# Minibinder variants against a tail assembly chaperone

Target, tail assembly chaperone: MAKLELDGREFDFNRVSTQDALKVKSAMMILANEKSSMQDYEKANQVLDDLAFKYLKVKNSDGNWLENIDEYAFSALFENEMAGIEIVAKFQERLKGFLNALPSFQTAEAKARLEK

Starting binder: SIRFVKSLLRELYMLKNILETGKMDEMDVGLLLRLAEELKRVATSEKAKEELQEYIDILSKNIKNIPPETLKKIIDAQLEIAKKQLAAERAAS

Here is the predicted structure of the unmutated complex.
Amino acid sequence: MAKLELDGREFDFNRVSTQDALKVKSAMMILANEKSSMQDYEKANQVLDDLAFKYLKVKNSDGNWLENIDEYAFSALFENEMAGIEIVAKFQERLKGFLNALPSFQTAEAKARLEK
Amino acid sequence: SIRFVKSLLRELYMLKNILETGKMDEMDVGLLLRLAEELKRVATSEKAKEELQEYIDILSKNIKNIPPETLKKIIDAQLEIAKKQLAAERAAS
Repeated sequence: MAKLELDGREFDFNRVSTQDALKVKSAMMILANEKSSMQDYEKANQVLDDLAFKYLKVKNSDGNWLENIDEYAFSALFENEMAGIEIVAKFQERLKGFLNALPSFQTAEAKARLEK
Repeated sequence: SIRFVKSLLRELYMLKNILETGKMDEMDVGLLLRLAEELKRVATSEKAKEELQEYIDILSKNIKNIPPETLKKIIDAQLEIAKKQLAAERAAS
């Protein structure tokens, strides 16, 4: 598995639960659907952000993995304001194969899964 | 808005990563088309809007048969437009 690095810091993602992977798939389906409202689009993006950070781990200067990184800690670790964007993009990419193996479902179900 | 433009950038970076490590499927190309449409709607530069319309036309007519080199150029162009739009929105805030 290829090493993930951004701004000189190694990062990775913990194993994503099937329930959370279905939420990621749901969010990505809403983002790809041209009929999604702006509200649906923003909610789907919030879900992706929340889940990406939930599973994110970053290696500190001591070589130890940091988990449960909040926005403040993340900002202190990365100098590039685009870093959060790139992290979430990599999270989605890393899951794509697993997501394609999950059962197909309709956009209405995807929206319901995001609402809890 | 700044948050909306950031989400467009995120999806474009995801597509760029996919293309660099494999192939974009029809769903990926459809997302790229949607992103061009959304970016065109929010872009303030008429030049950027015209450029995005060209990409919309290409993507909508040739979804299955677009060479990877063309997809890369379109993704990179959309990334540059979105980055400029983000900078413009930050300057206005």

All structures are predictions, and each effect on binding is computed from the modelled interface rather than measured.

## 1. R34E and R90Q

Replacing the binder's Arg34 (helix 2) with glutamate and Arg90 (helix 4) with glutamine lowers predicted affinity. Originally, Arg34 hydrogen-bonds to the backbone of target Leu31 and Asn33, and Arg90 forms a salt bridge with target Glu81. Losing these may matter, but the variant cannot be placed reliably, so its contacts are unknown. The starting binder remains the current lead.

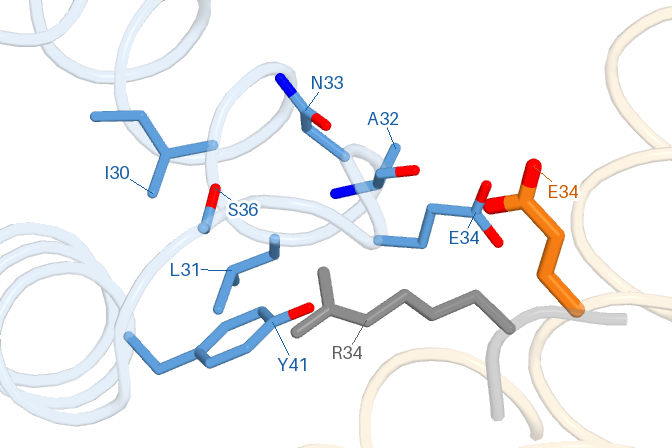
R34E near target Leu31, Asn33, Glu34 and Tyr41, with the old side chain gray, the new one orange and target residues blue. Throughout, dashed lines are the polar contacts of just the one model drawn; the text counts only contacts that most of the models share.

## 2. T21E and E37K

With T21E in helix 1 and E37K in helix 2, predicted affinity increases. Binder Glu37 sits near the similarly charged target Glu34, whereas Lys37 forms a salt bridge with it. Turning repulsion into attraction plausibly outweighs placing the new Glu21 near target Glu93, though neither replacement is tested alone. Both carry forward into the current lead.

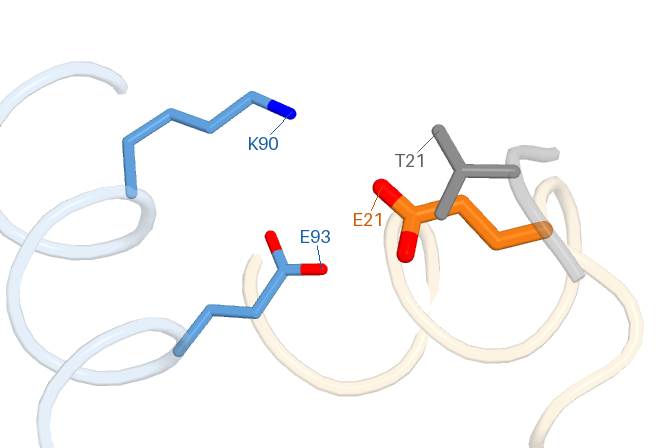
T21E beside target Lys90 and Glu93.

## 3. K83S and L86I

This step makes K83S and L86I in helix 4, and predicted affinity is lower than the current lead's. Binder Lys83 rests against target Met82, a contact the short serine loses. The new Ile86 reaches Met82, apparently without compensating. Neither replacement is kept.

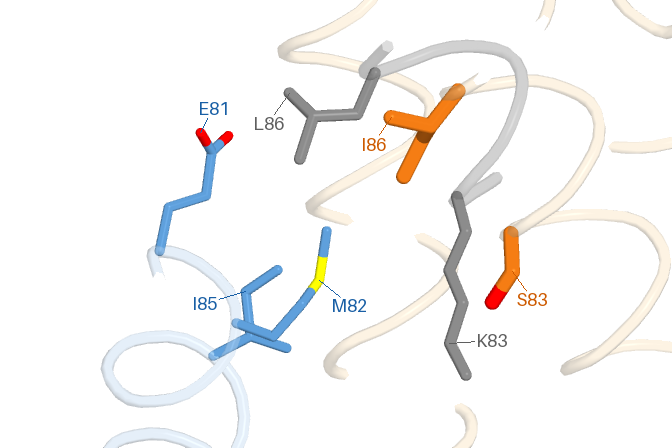
L86I and K83S with target Glu81, Met82 and Ile85.

## 4. K6R

K6R, in helix 1, leaves predicted affinity essentially unchanged. Binder Lys6 forms salt bridges with target Glu71 and Glu81, while arginine only grazes them, suggesting that these bridges are dispensable or offset by shifts elsewhere. The current lead keeps lysine.

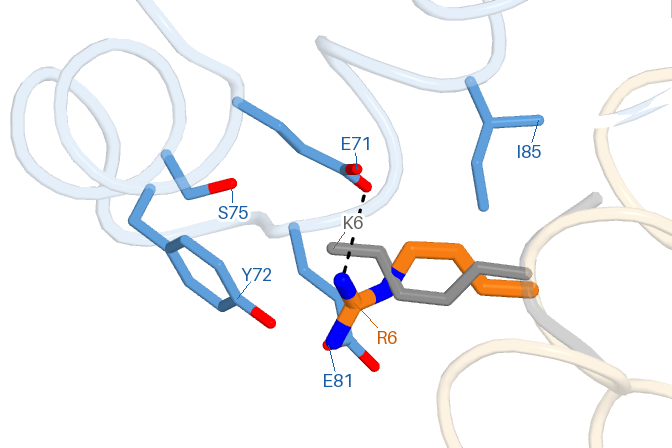
K6R among target Glu71, Glu81 and Ile85.

## 5. R10F

When helix 1 takes R10F, predicted affinity decreases sharply. Binder Arg10 pairs with target Asp49 and Glu71 while lying against Ile85 and Val88. Phenylalanine preserves the nonpolar contacts but cannot form salt bridges, so the charge appears to matter. Arginine stays.

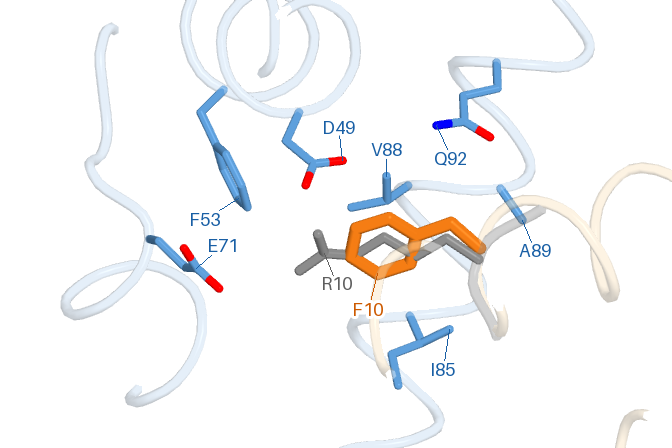
R10F facing target Asp49, Glu71, Ile85 and Val88.

## 6. R34K

The helix 2 replacement R34K gives lower predicted affinity. In the current lead, Arg34 hydrogen-bonds to the target loop's backbone at Asn33 and Ser36. Lysine bonds instead to target Tyr41 and the Leu31 backbone. Positive charge alone seems insufficient, perhaps because arginine's broad guanidinium group spans the loop better. Lysine is not adopted.

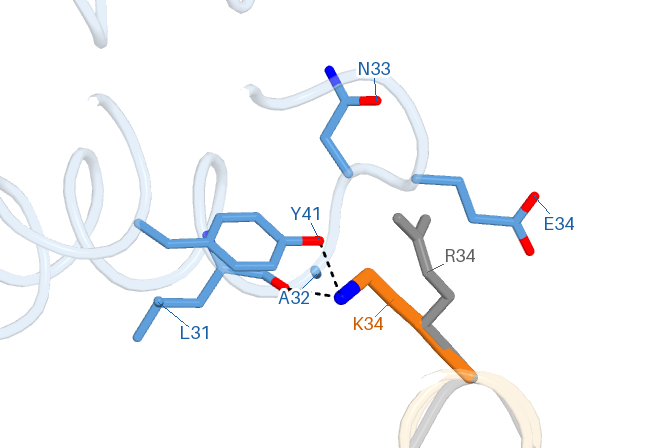
R34K near target Leu31, Asn33 and Tyr41, with the old binder superposed on the new pose.

## 7. S7Y and I18N

After S7Y and I18N, both in helix 1, predicted affinity is about the same. Binder Tyr7 gives up serine's hydrogen bond to target Asp49 but reaches Glu42. Binder Asn18 retains isoleucine's contact with target Lys96 but leaves Glu93. These effects may be small or may cancel, and the current lead stands.

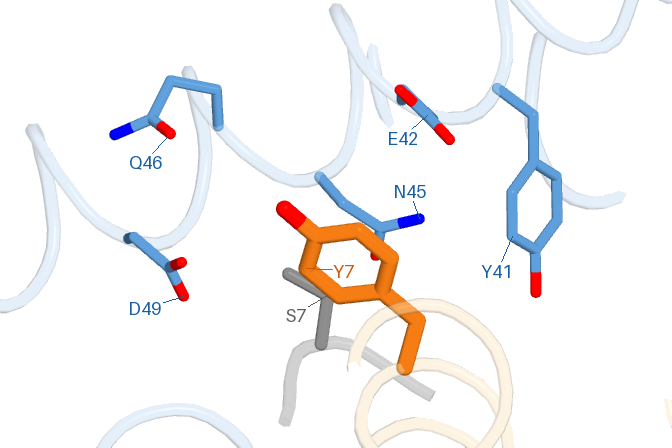
S7Y alongside target Glu42, Asn45 and Asp49.

## 8. M27Y and R90V

Combining M27Y in helix 2 with R90V in helix 4 makes predicted affinity much lower. Binder position 27 only brushes the target with either side chain. Val90 loses the salt bridge to target Glu81, as does binder Lys6. Leaving that acid unpaired is a likely cause, although this step does not isolate it. Both replacements are dropped.

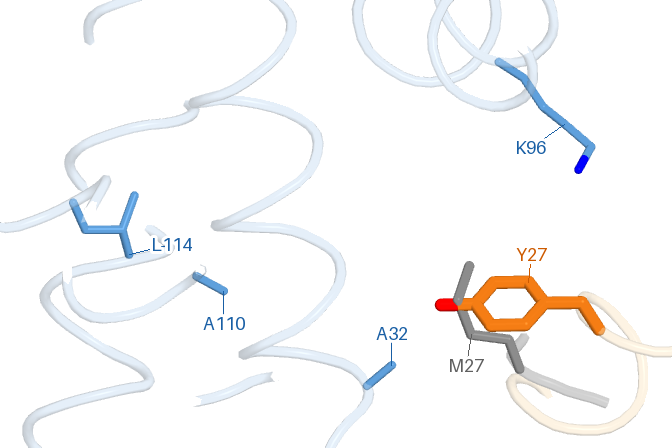
M27Y with target Ala32 and Lys96.

## 9. E26N

With E26N in helix 2, predicted affinity decreases. Neither side chain makes lasting contact with the target, so local contacts do not explain the result. Binder Lys6 loses its salt bridges, possibly an indirect effect. Glutamate is retained.

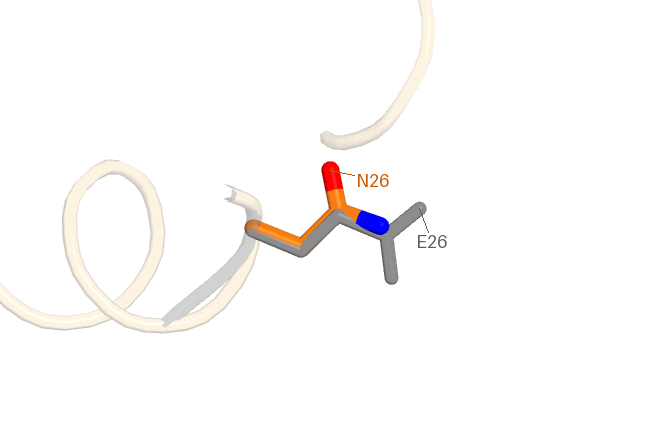
E26N with the old binder superposed on the new pose and no target residue near enough to draw.

## 10. S7Y and R34L

Here S7Y in helix 1 accompanies R34L in helix 2, and predicted affinity is far lower. Binder Tyr7 hydrogen-bonds to the backbone of target Leu31, but leucine cannot reproduce arginine's bonds to target Asn33 and Ser36. Since S7Y is tolerated in step 7, R34L is the likelier cause. The current lead is unchanged.

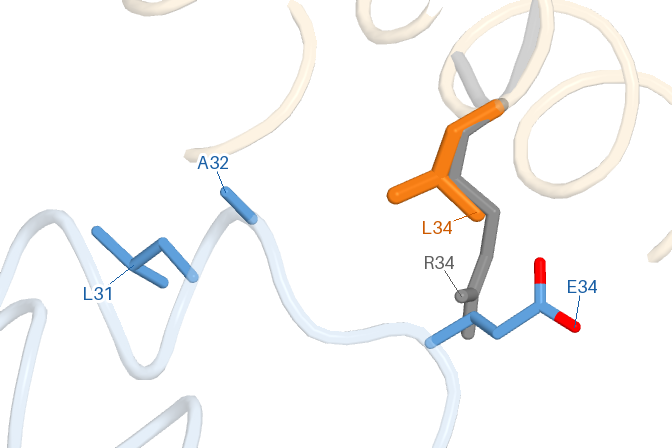
R34L beside target Leu31, Ala32 and Glu34, with the old binder overlaid on the new pose.

## 11. E11N and R90K

E11N in helix 1 and R90K in helix 4 together give higher predicted affinity. Binder Asn11 keeps glutamate's hydrogen bond to target Tyr41 and also bonds to Asn45, while binder Lys90 preserves the bridge to target Glu81. A neutral amide, both donor and acceptor, may suit this polar patch, but the credit cannot be divided. This variant becomes the current lead.

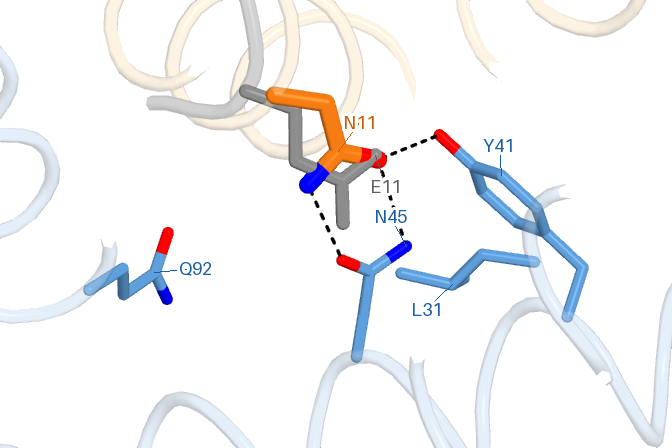
E11N among target Leu31, Tyr41, Asn45 and Gln92.

## 12. R34H and R41K

Helix 2 receives R34H and R41K, and predicted affinity decreases greatly. Binder His34 still bonds to the backbone of target Leu31 but loses arginine's hydrogen bonds to Asn33 and Ser36. Binder position 41 has little contact before or after, which points to histidine's shorter reach as the probable cause. Neither replacement carries forward.

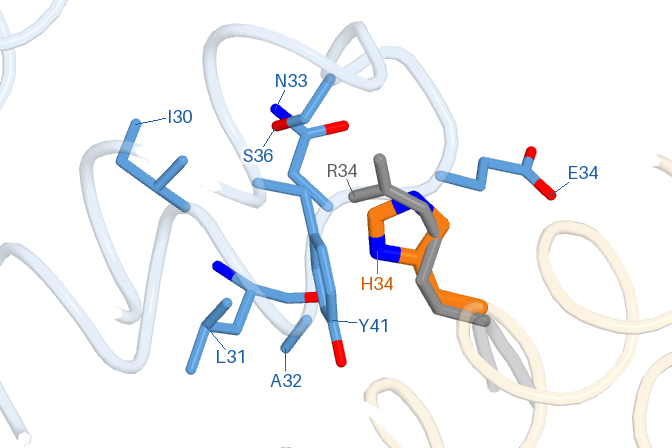
R34H near target Leu31, Asn33, Ser36 and Tyr41.

## 13. L31I

Making L31I in helix 2 increases predicted affinity. The binder's leucine lies against target Leu31 and Ala32, and isoleucine also reaches target Met28. Its different branching may fit this hydrophobic patch more closely, even though binder Asn11 and Arg34 lose some hydrogen bonding. The replacement joins the current lead.

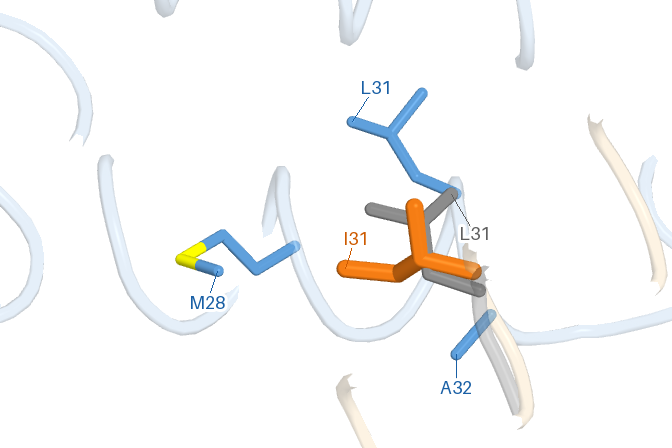
L31I against target Met28, Leu31 and Ala32.

## 14. Y13W

For Y13W, in helix 1, predicted affinity is lower. Binder Tyr13 covers target Met82, Ile85 and Glu86, whereas tryptophan loses Ile85. The larger ring probably sits less snugly on this helix, and tyrosine stays.

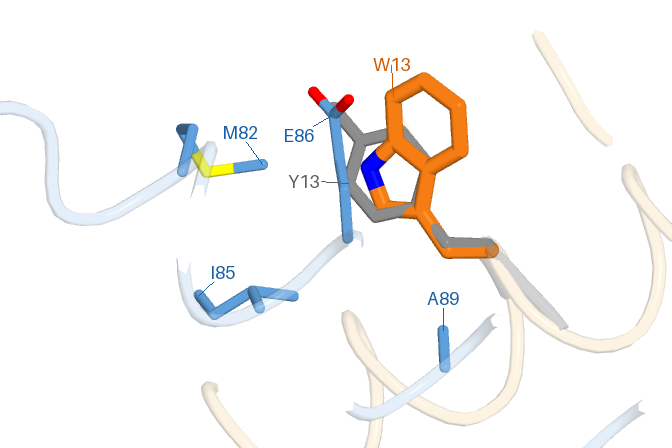
Y13W over target Met82, Ile85 and Glu86.

## 15. R10F

R10F is repeated in helix 1 of the current lead, and predicted affinity decreases. The salt bridges to target Asp49 and Glu71 disappear, and phenylalanine contacts only target Ile85. As in step 5, the site seems to need a positive charge, and arginine is kept.

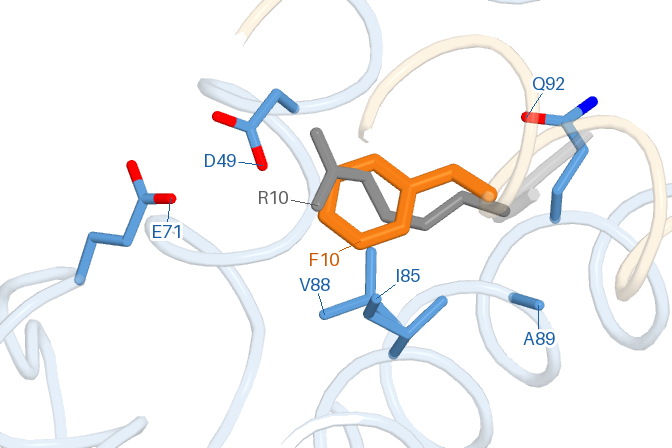
R10F with target Asp49, Glu71, Ile85 and Val88.

## 16. M27E

The replacement M27E, in helix 2, yields lower predicted affinity. Like methionine, glutamate contacts target Met28 and Met29, and it adds a salt bridge to target Lys25. The cost of stripping water from a charge beside nonpolar residues may exceed that gain. Methionine remains.

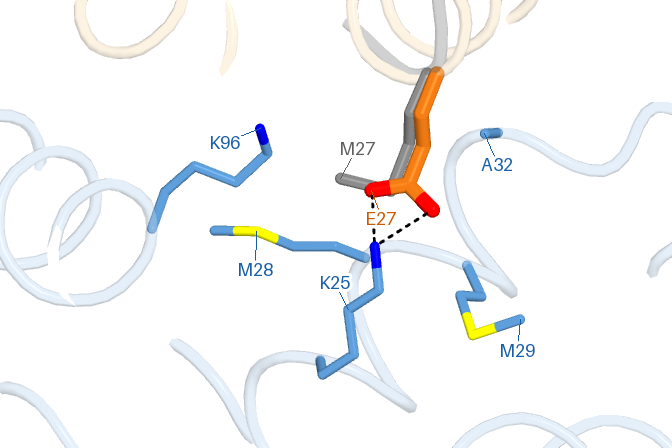
M27E near target Lys25, Met28 and Met29.

## Final design

The best design comes from step 13 and carries E11N, T21E, L31I, E37K and R90K. Its predicted affinity is much higher than the starting binder's, and its interface is modelled with confidence.

Final binder: SIRFVKSLLRNLYMLKNILEEGKMDEMDVGILLRLAKELKRVATSEKAKEELQEYIDILSKNIKNIPPETLKKIIDAQLEIAKKQLAAEKAAS

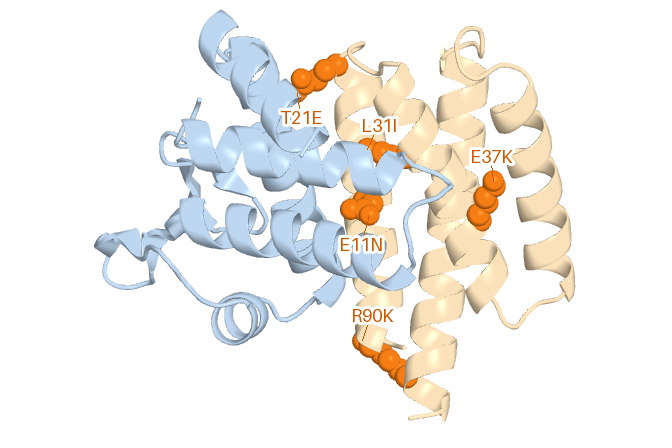
The final complex, with the target pale blue, the binder pale orange and side chains that differ from the start as orange spheres.

## What the predictions favor

The predictions favor arginine at binder positions 10 and 34. Arg10 pairs with target Asp49 and Glu71, while Arg34 holds the target backbone at Asn33 and Ser36. Every variant that replaces either has lower predicted affinity, even with lysine at 34. Paired replacements also suggest positive charge at binder position 37, opposite target Glu34, and at 90, opposite target Glu81, along with an amide at 11 near target Asn45.

Nonpolar contacts appear to depend on shape. The favored binder has Ile31 against target Met28, Leu31 and Ala32, Met27 against target Met28 and Met29, and Tyr13 across target Met82 and Ile85.

The models argue against enlarging binder Tyr13 to tryptophan, removing positive charges that face target acids, or placing an acid at binder position 27, even when it gains a salt bridge.